# Side-chain substitutions in a minibinder against an Avibacterium protein

Our target was the P22AR C-terminal domain-containing protein from Avibacterium avium, possibly represented here by a single domain. The site was a largely helical surface, with leucines and aromatic residues flanked by polar and charged groups. The binder was an 88-residue miniprotein.

Target sequence: MCLRTQVKNNKAKNLEKPEKKYTFEFTEDTCLRFVSMWFALYNSLELLQQLHQPLSNLGSRFGSTAYTHYTEYQTILGIMKSVLEPMTEEFNPDPYEEAHYCKSLETLRSYQLKGLVRLVNNPTPPTRKYDV

Starting binder: GKFDFNDSFGEEFVEVAELALEILKNSDDQSTAEAVGELLFDAAAFAIAFAFFSGDDDDDDDDEGDFYKQYQDFNDAALELLKQIKNN

This is the structural model for those sequences.
């Protein structure tokens, strides 16, 4: 039996290992707190988007940092949405007693990751388009 | 306004963000922009943490009151620092 065949099989098994999943129990309130964190990140990135150009115009290093955070963290918003939206699909918080959760959840549900594709495609020569 | 901060962060943070933008639009000084940028990134980090631990702020109890006070104190201090920067 060839030693190379055994090494190749071991690498193939490692590369093809099924993703391990874990199960957790969260209350509805805890799931909505995760949505609130997502919403705070969303709002913080909108702030950075509006401030990166004024900061850059004045020569602050935070200008480029703000731009990079806004562009790169859109992927995080999209990934978190793909987890949080199914987890909260049946939730219907009370619009009067839980107004913040309602706003956060509405924003999560309407969010679309189109901004990342536009940002990646605009600043450089033609590259592969991304599907996100 | 331009920001949905009122639902997540409170009116004090909105005042901080709007004053920071005003300073940056009216300044020609790089050291001012560095100070404002650093403050804004610190404020954003605090606001994200505040969003999880505050939840929906309909139910204030004494254990969470210290975190609300720390967040409010931070925003008040940030606003005062920005006012000093604007007046220089």

The binder's first helix lay against target Leu47, Leu51, Pro54 and Leu55. Its second ran from around target Ser60 and Phe62 toward Arg33, and loops reached target Asn43 and His100.

All structures and binding outcomes here were estimated by computation, and none was measured. Each mutant was compared with the baseline, the best design up to that point.

## E34D

E34D was predicted to be beneficial and became the baseline. In the binder's second helix, Glu34 had hydrogen-bonded to target Ser60 and the Arg61 backbone, and formed a salt bridge with Arg61. Aspartate kept these bonds while giving up nonpolar contact with Arg61 and Phe62. A shorter side chain may hold the same polar network with less flexibility to lose.

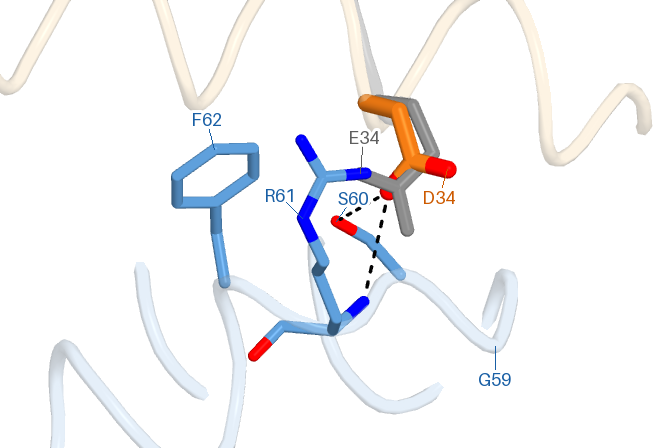
E34D beside target Ser60, Arg61 and Phe62, with the old side chain gray, the new one orange and target residues blue. Dashes in these pictures mark polar contacts in a single prediction; the text follows the consensus of the predictions, so the two can differ.

## A44L

With A44L, computed binding went up, and the substitution was carried forward. Ala44, in the second helix, had only grazed target Ser44. Leucine reached that serine plus target Leu47 and Leu48, probably filling spare hydrophobic space. Elsewhere, binder Asp7 gained a salt bridge to target Lys103, while binder Phe3 and Ala51 lost some contact.

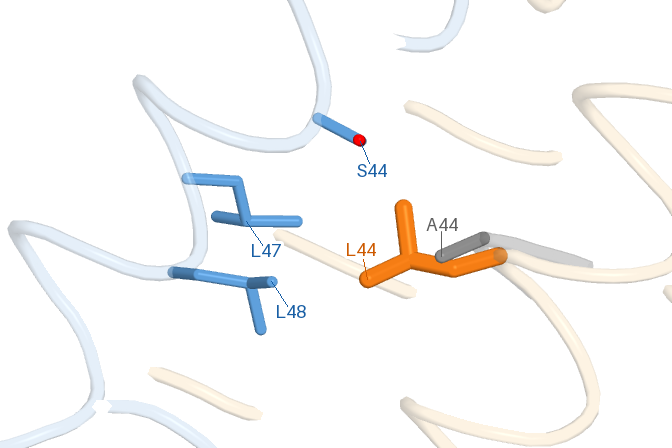
A44L with target Ser44, Leu47 and Leu48.

## A33L/D34V/F53P

A33L/D34V/F53P was predicted to be strongly deleterious and was dropped. The complex could not be modelled reliably, so the new contacts were unknown. Leucine might have crowded target Leu58, valine could not reproduce binder Asp34's polar bonds, and proline might have distorted the helix end that bonded to target Arg33. Any of these could have contributed.

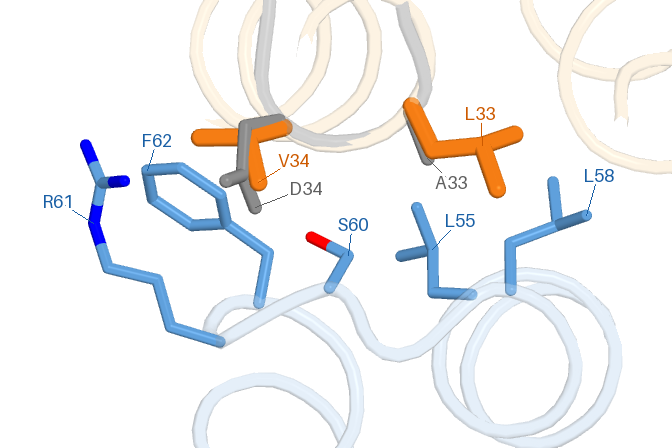
D34V and A33L, overlaid on the earlier design's pose, near target Leu58, Ser60 and Arg61.

## G37A

G37A made the modelled interaction much weaker, and the glycine stayed. Binder Gly37 had lightly brushed target Leu55 and Phe62, and alanine pressed against both. The added contact did not account for the loss, but the second helix may sit so close here that even a methyl group disturbs its seating.

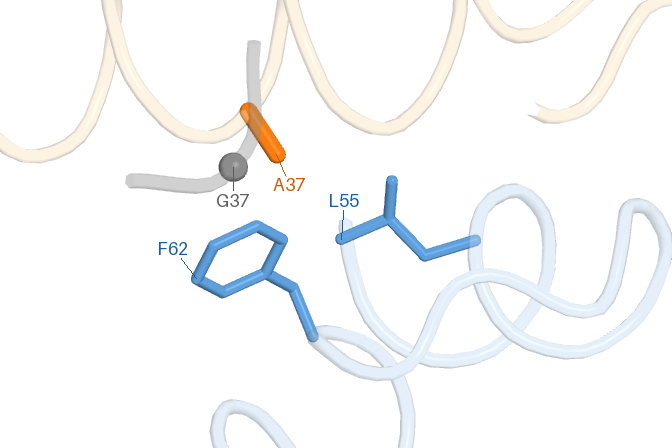
G37A facing target Leu55 and Phe62.

## S54D

S54D was predicted to be neutral and was not kept. Ser54, in the loop after the binder's second helix, had marginal contact with target Arg33. Aspartate found no lasting partner, so a negative charge near an arginine did not guarantee a salt bridge.

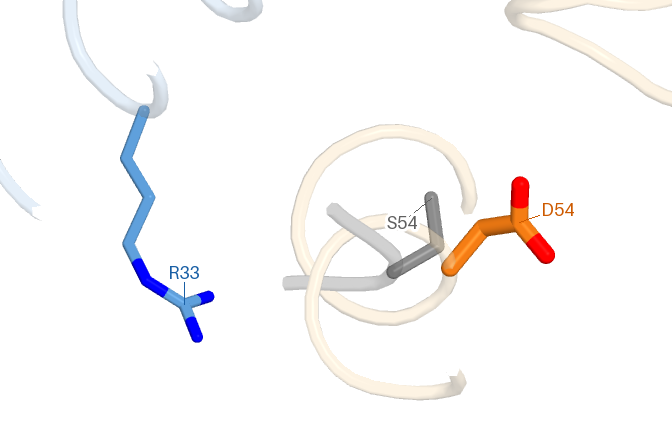
S54D near target Arg33.

## L40V/D56E/D58E

For L40V/D56E/D58E, predicted affinity was about the same, and the baseline stood. Valine loosened the contact of binder position 40 with target Leu51. Glu56 lost the aspartate's hydrogen bonds to the backbone of target His100 and Tyr101, while binder position 58 remained without a steady partner. Those loop bonds therefore seemed dispensable in this combination.

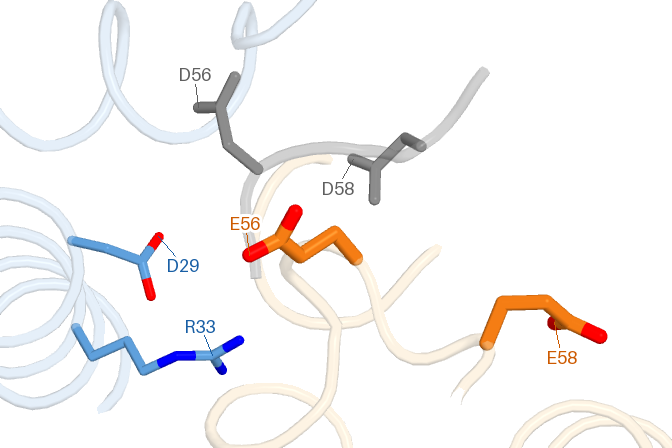
D56E and D58E near target Asp29 and Arg33, with the old binder overlaid on the new pose.

## N6P

N6P left computed binding essentially unchanged and was set aside. Asn6, in the binder's N-terminal loop, had no stable target contact, whereas proline rested against target Phe39 and Asn43. Neighbouring binder Asp7 lost its bonds to target His100 and Lys103, so gains and losses may have cancelled.

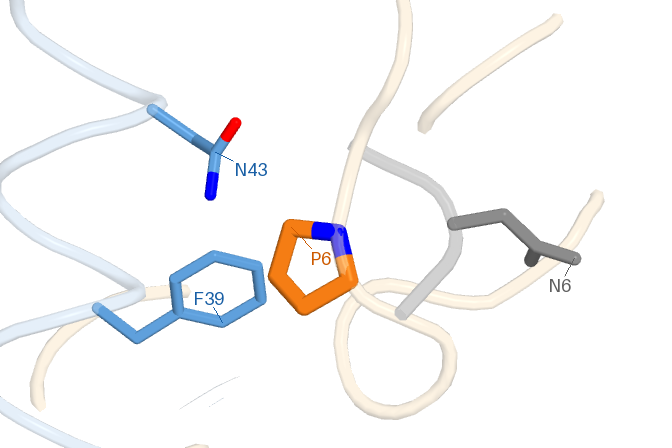
N6P beside target Phe39 and Asn43, with the old binder overlaid on the new pose.

## S8Y/F9H/Q30F

Predicted affinity was lower for S8Y/F9H/Q30F, which was discarded. Tyr8 still touched target Ala40 but lacked the serine's hydrogen bond to target Asn43. His9 abandoned the phenylalanine's footing on target Ala40, Asn43 and Ser44. Phe30 lay against target Gly59 and Ser60 without the glutamine's bond to the Gly59 backbone. Each substitution gave something up, and their effects could not be separated.

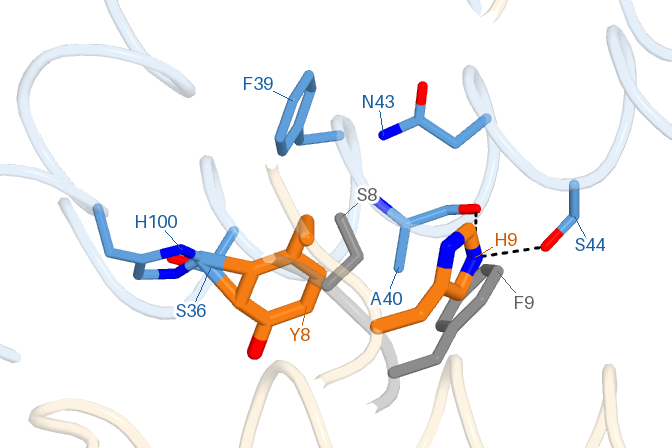
S8Y and F9H with target Ala40, Asn43 and Ser44.

## F41V/I48Y/D56T

F41V/I48Y/D56T sent computed binding sharply down and was not retained. Binder Phe41 had spanned target Leu48, Phe62, Thr65, Ala66 and His69, but valine reached only Phe62. Tyr48 added contact with target Leu41, and Thr56 lost the bonds to target His100 and Tyr101. Emptying the aromatic ring's space was a plausible cause, although it was not tested alone.

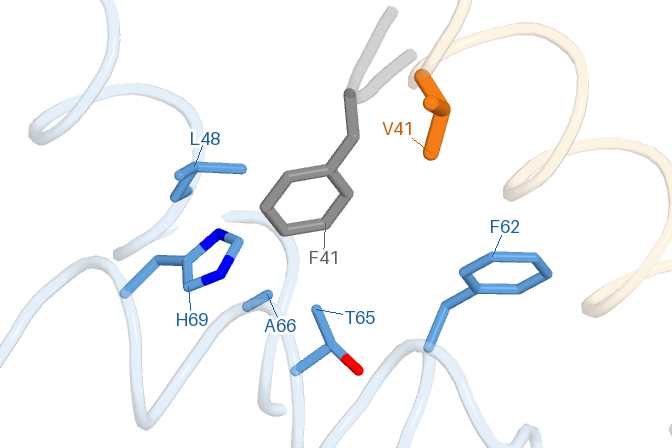
F41V among target Leu48, Phe62, Thr65, Ala66 and His69.

## S54N

The modelled interaction was about as strong with S54N, so serine remained. Asparagine, like serine, merely skimmed target Arg33. Together with the aspartate mutant, this suggested that small polar residues were interchangeable at this binder loop position.

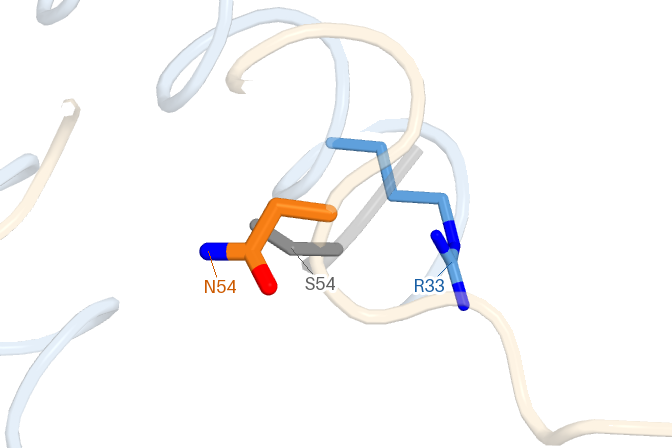
S54N near target Arg33.

## A51Y

A51Y was predicted to be highly deleterious and went no further. Ala51, late in the binder's second helix, had sat lightly against target Ser36, Met37 and Ala40. Tyrosine made fuller contact with Ser36 and Ala40, but binder Phe9 lost Ala40, and binder Phe52 lost its backbone bond to target Arg33. The ring probably wedged apart surfaces that needed to lie close.

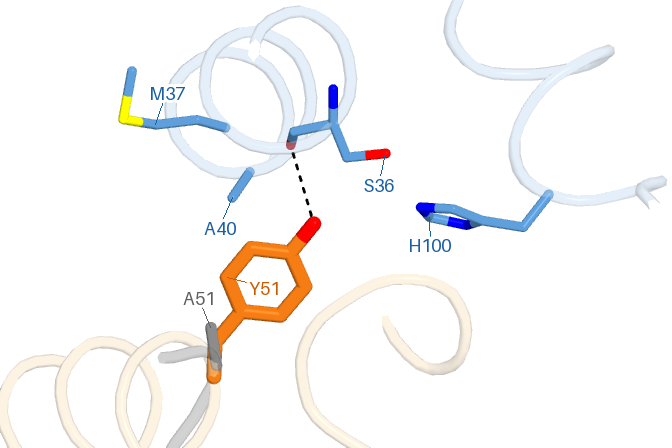
A51Y with target Ser36, Met37 and Ala40, the old binder overlaid on the new pose.

## L40V

On its own, L40V was predicted to be neutral, and the baseline kept leucine. Valine preserved the contact with target Leu51, suggesting that a smaller aliphatic side chain sufficed at this point on the second helix.

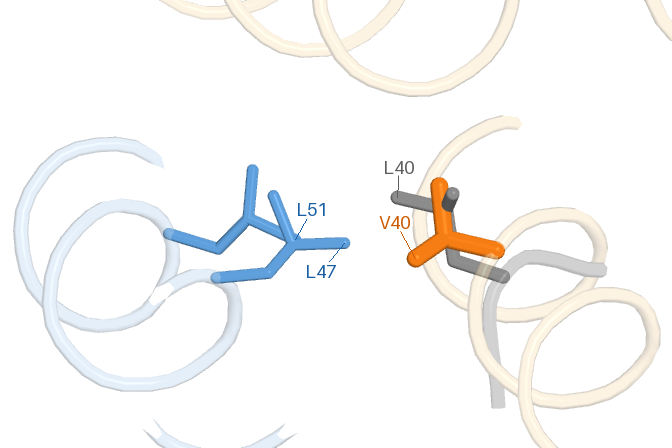
L40V beside target Leu47 and Leu51.

## D56E

D56E alone made little difference to predicted affinity and was not adopted. This time glutamate retained the hydrogen bonds to the backbone of target His100 and Tyr101. Similar outcomes with and without those bonds suggested that they contributed little.

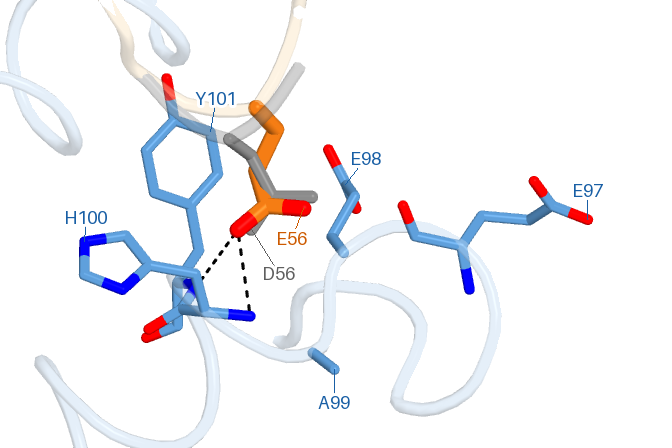
D56E alongside target Glu98, His100 and Tyr101.

## L24I/Q30K/G55P

With L24I/Q30K/G55P, the modelled interaction got stronger, and this mutant became the baseline. Ile24, in the first helix, kept leucine's contacts with target Pro54 and Leu55. Lys30 stayed against target Gly59 but lost the hydrogen bond, and Pro55 gave up glycine's faint contacts.

Nearby, binder Leu21 gained target Gln50 and binder Lys25 gained target Pro54, though some contacts elsewhere faded. The first helix may have settled better, or proline may have stiffened its loop, but no single substitution could be credited.

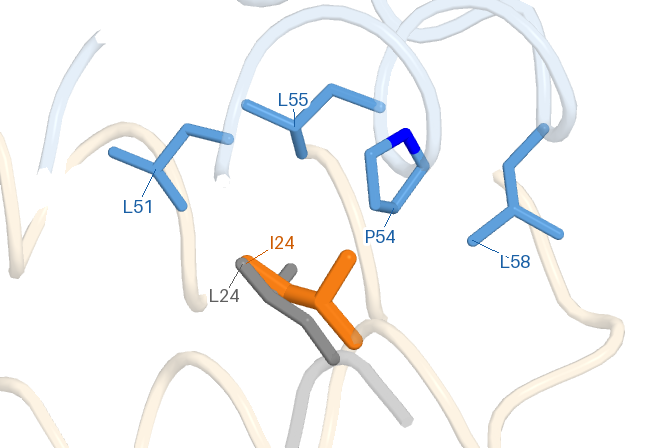
L24I with target Leu51, Pro54, Leu55 and Leu58.

## K2L/S8F/I24Y

Computed binding fell steeply for K2L/S8F/I24Y, leaving the baseline in place. No dependable binding arrangement emerged. Binder Lys2 had been only marginally in touch with target Glu46. Phenylalanine removed the hydroxyl that bonded to target Asn43, and tyrosine may have been too bulky beside target Pro54 and Leu55, though both explanations were conjecture.

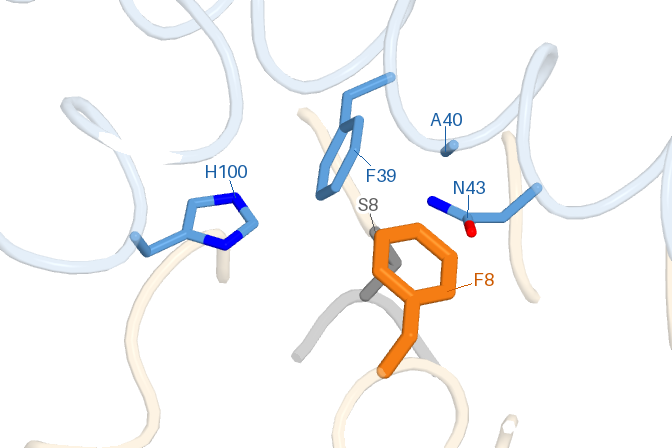
S8F near target Phe39, Ala40 and Asn43.

## S27D/I48M/A51S

S27D/I48M/A51S had a much lower predicted affinity and was rejected. Met48 traded isoleucine's contact with target Tyr73 for target Ala40 and Leu41. Asp27 and Ser51, like their predecessors, only brushed target Leu58 and Ala40, respectively. Binder Phe41 lost target Leu51 and His69, hinting that the second helix had shifted, but the contacts did not single out a cause.

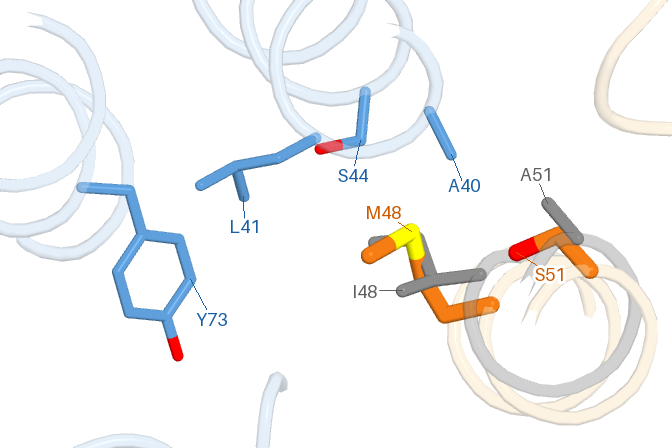
I48M and A51S with target Ala40, Leu41 and Tyr73.

## D4L/F5M/S27Y

D4L/F5M/S27Y greatly weakened the modelled interaction, so the baseline held. Leu4 forfeited the aspartate's salt bridge to target Lys103. Met5 kept contact with target Asn43 and added target Leu47, while Tyr27 still scarcely reached target Leu58. Binder Leu21 and Lys25 also lost target Gln50 and Pro54. The lost charge pair and looser first helix might both have mattered.

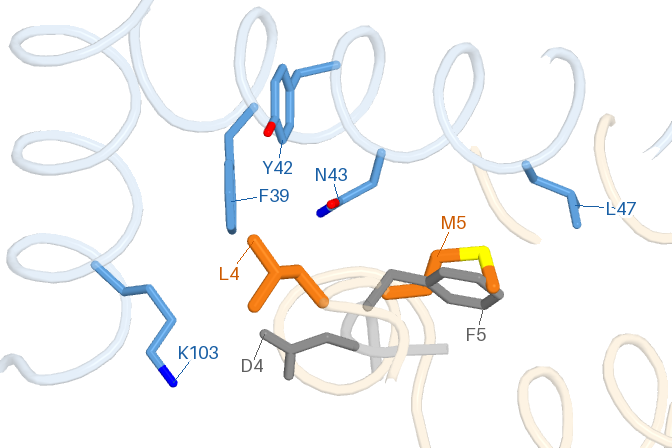
D4L and F5M with target Asn43, Leu47 and Lys103.

## D7Y/E38R/D56Y

For D7Y/E38R/D56Y, predicted affinity was far lower, and none of the substitutions was kept. Tyr7 and Tyr56 both gained contacts around target His100, but gave up salt bridges to target Lys103 and Arg33, respectively. Arg38 still touched target Phe62, while binder Asp34 lost its bond to the backbone of target Arg61. Removing negative charges and adding a positive one may have suited these basic surroundings poorly.

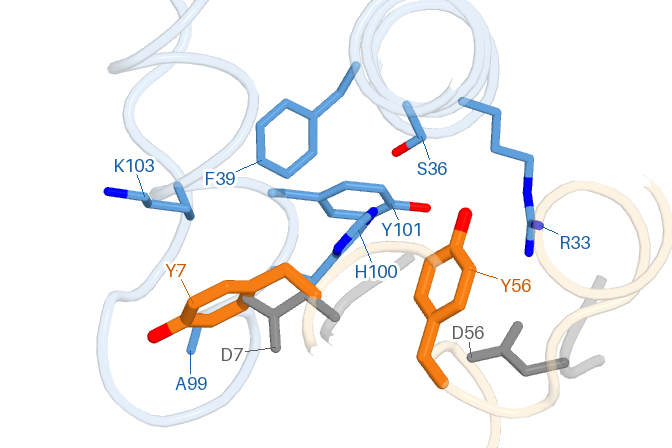
D7Y and D56Y with target Arg33, His100, Tyr101 and Lys103.

## The resulting design and the target's preferences

The best design carried L24I/Q30K/E34D/A44L/G55P. Its interface was modelled with confidence, and its predicted affinity was far higher than that of the starting binder.

Final binder: GKFDFNDSFGEEFVEVAELALEIIKNSDDKSTADAVGELLFDALAFAIAFAFFSPDDDDDDDDEGDFYKQYQDFNDAALELLKQIKNN

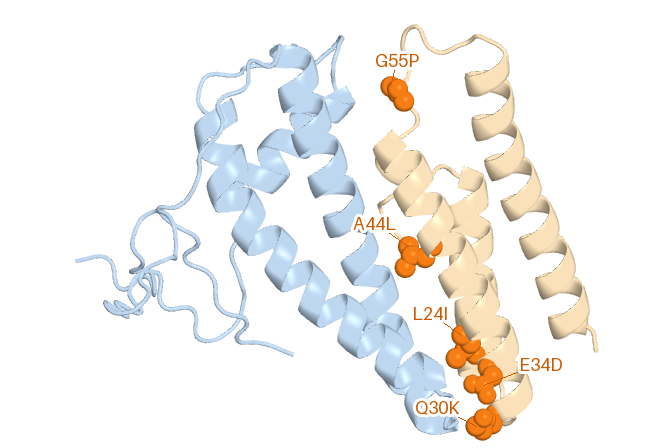
The whole final complex, with the target pale blue, the binder pale orange and side chains that differ from the start as orange spheres.

The predictions favored a close-fitting hydrophobic second helix, with leucine at binder position 44 against target Leu48, and either leucine or valine at 40 against target Leu51. At binder position 34, they preferred aspartate to glutamate for bonding to target Ser60 and Arg61.

Evidence from combined substitutions was less certain. On the binder, it supported keeping the large ring of Phe41 between target Leu48, Phe62 and His69, aliphatic residues at 24 and 48, and Ser8 and Phe9 beside target Asn43. It also pointed toward acidic loop residues facing target Lys103 and Arg33, although the small polar replacements at binder position 54 brought no gain.

The clearest thing to avoid was added bulk where the helix already lay close: the predictions favored glycine over alanine at binder position 37, and alanine over tyrosine at 51. Extra contact appeared to help where the target had room for it.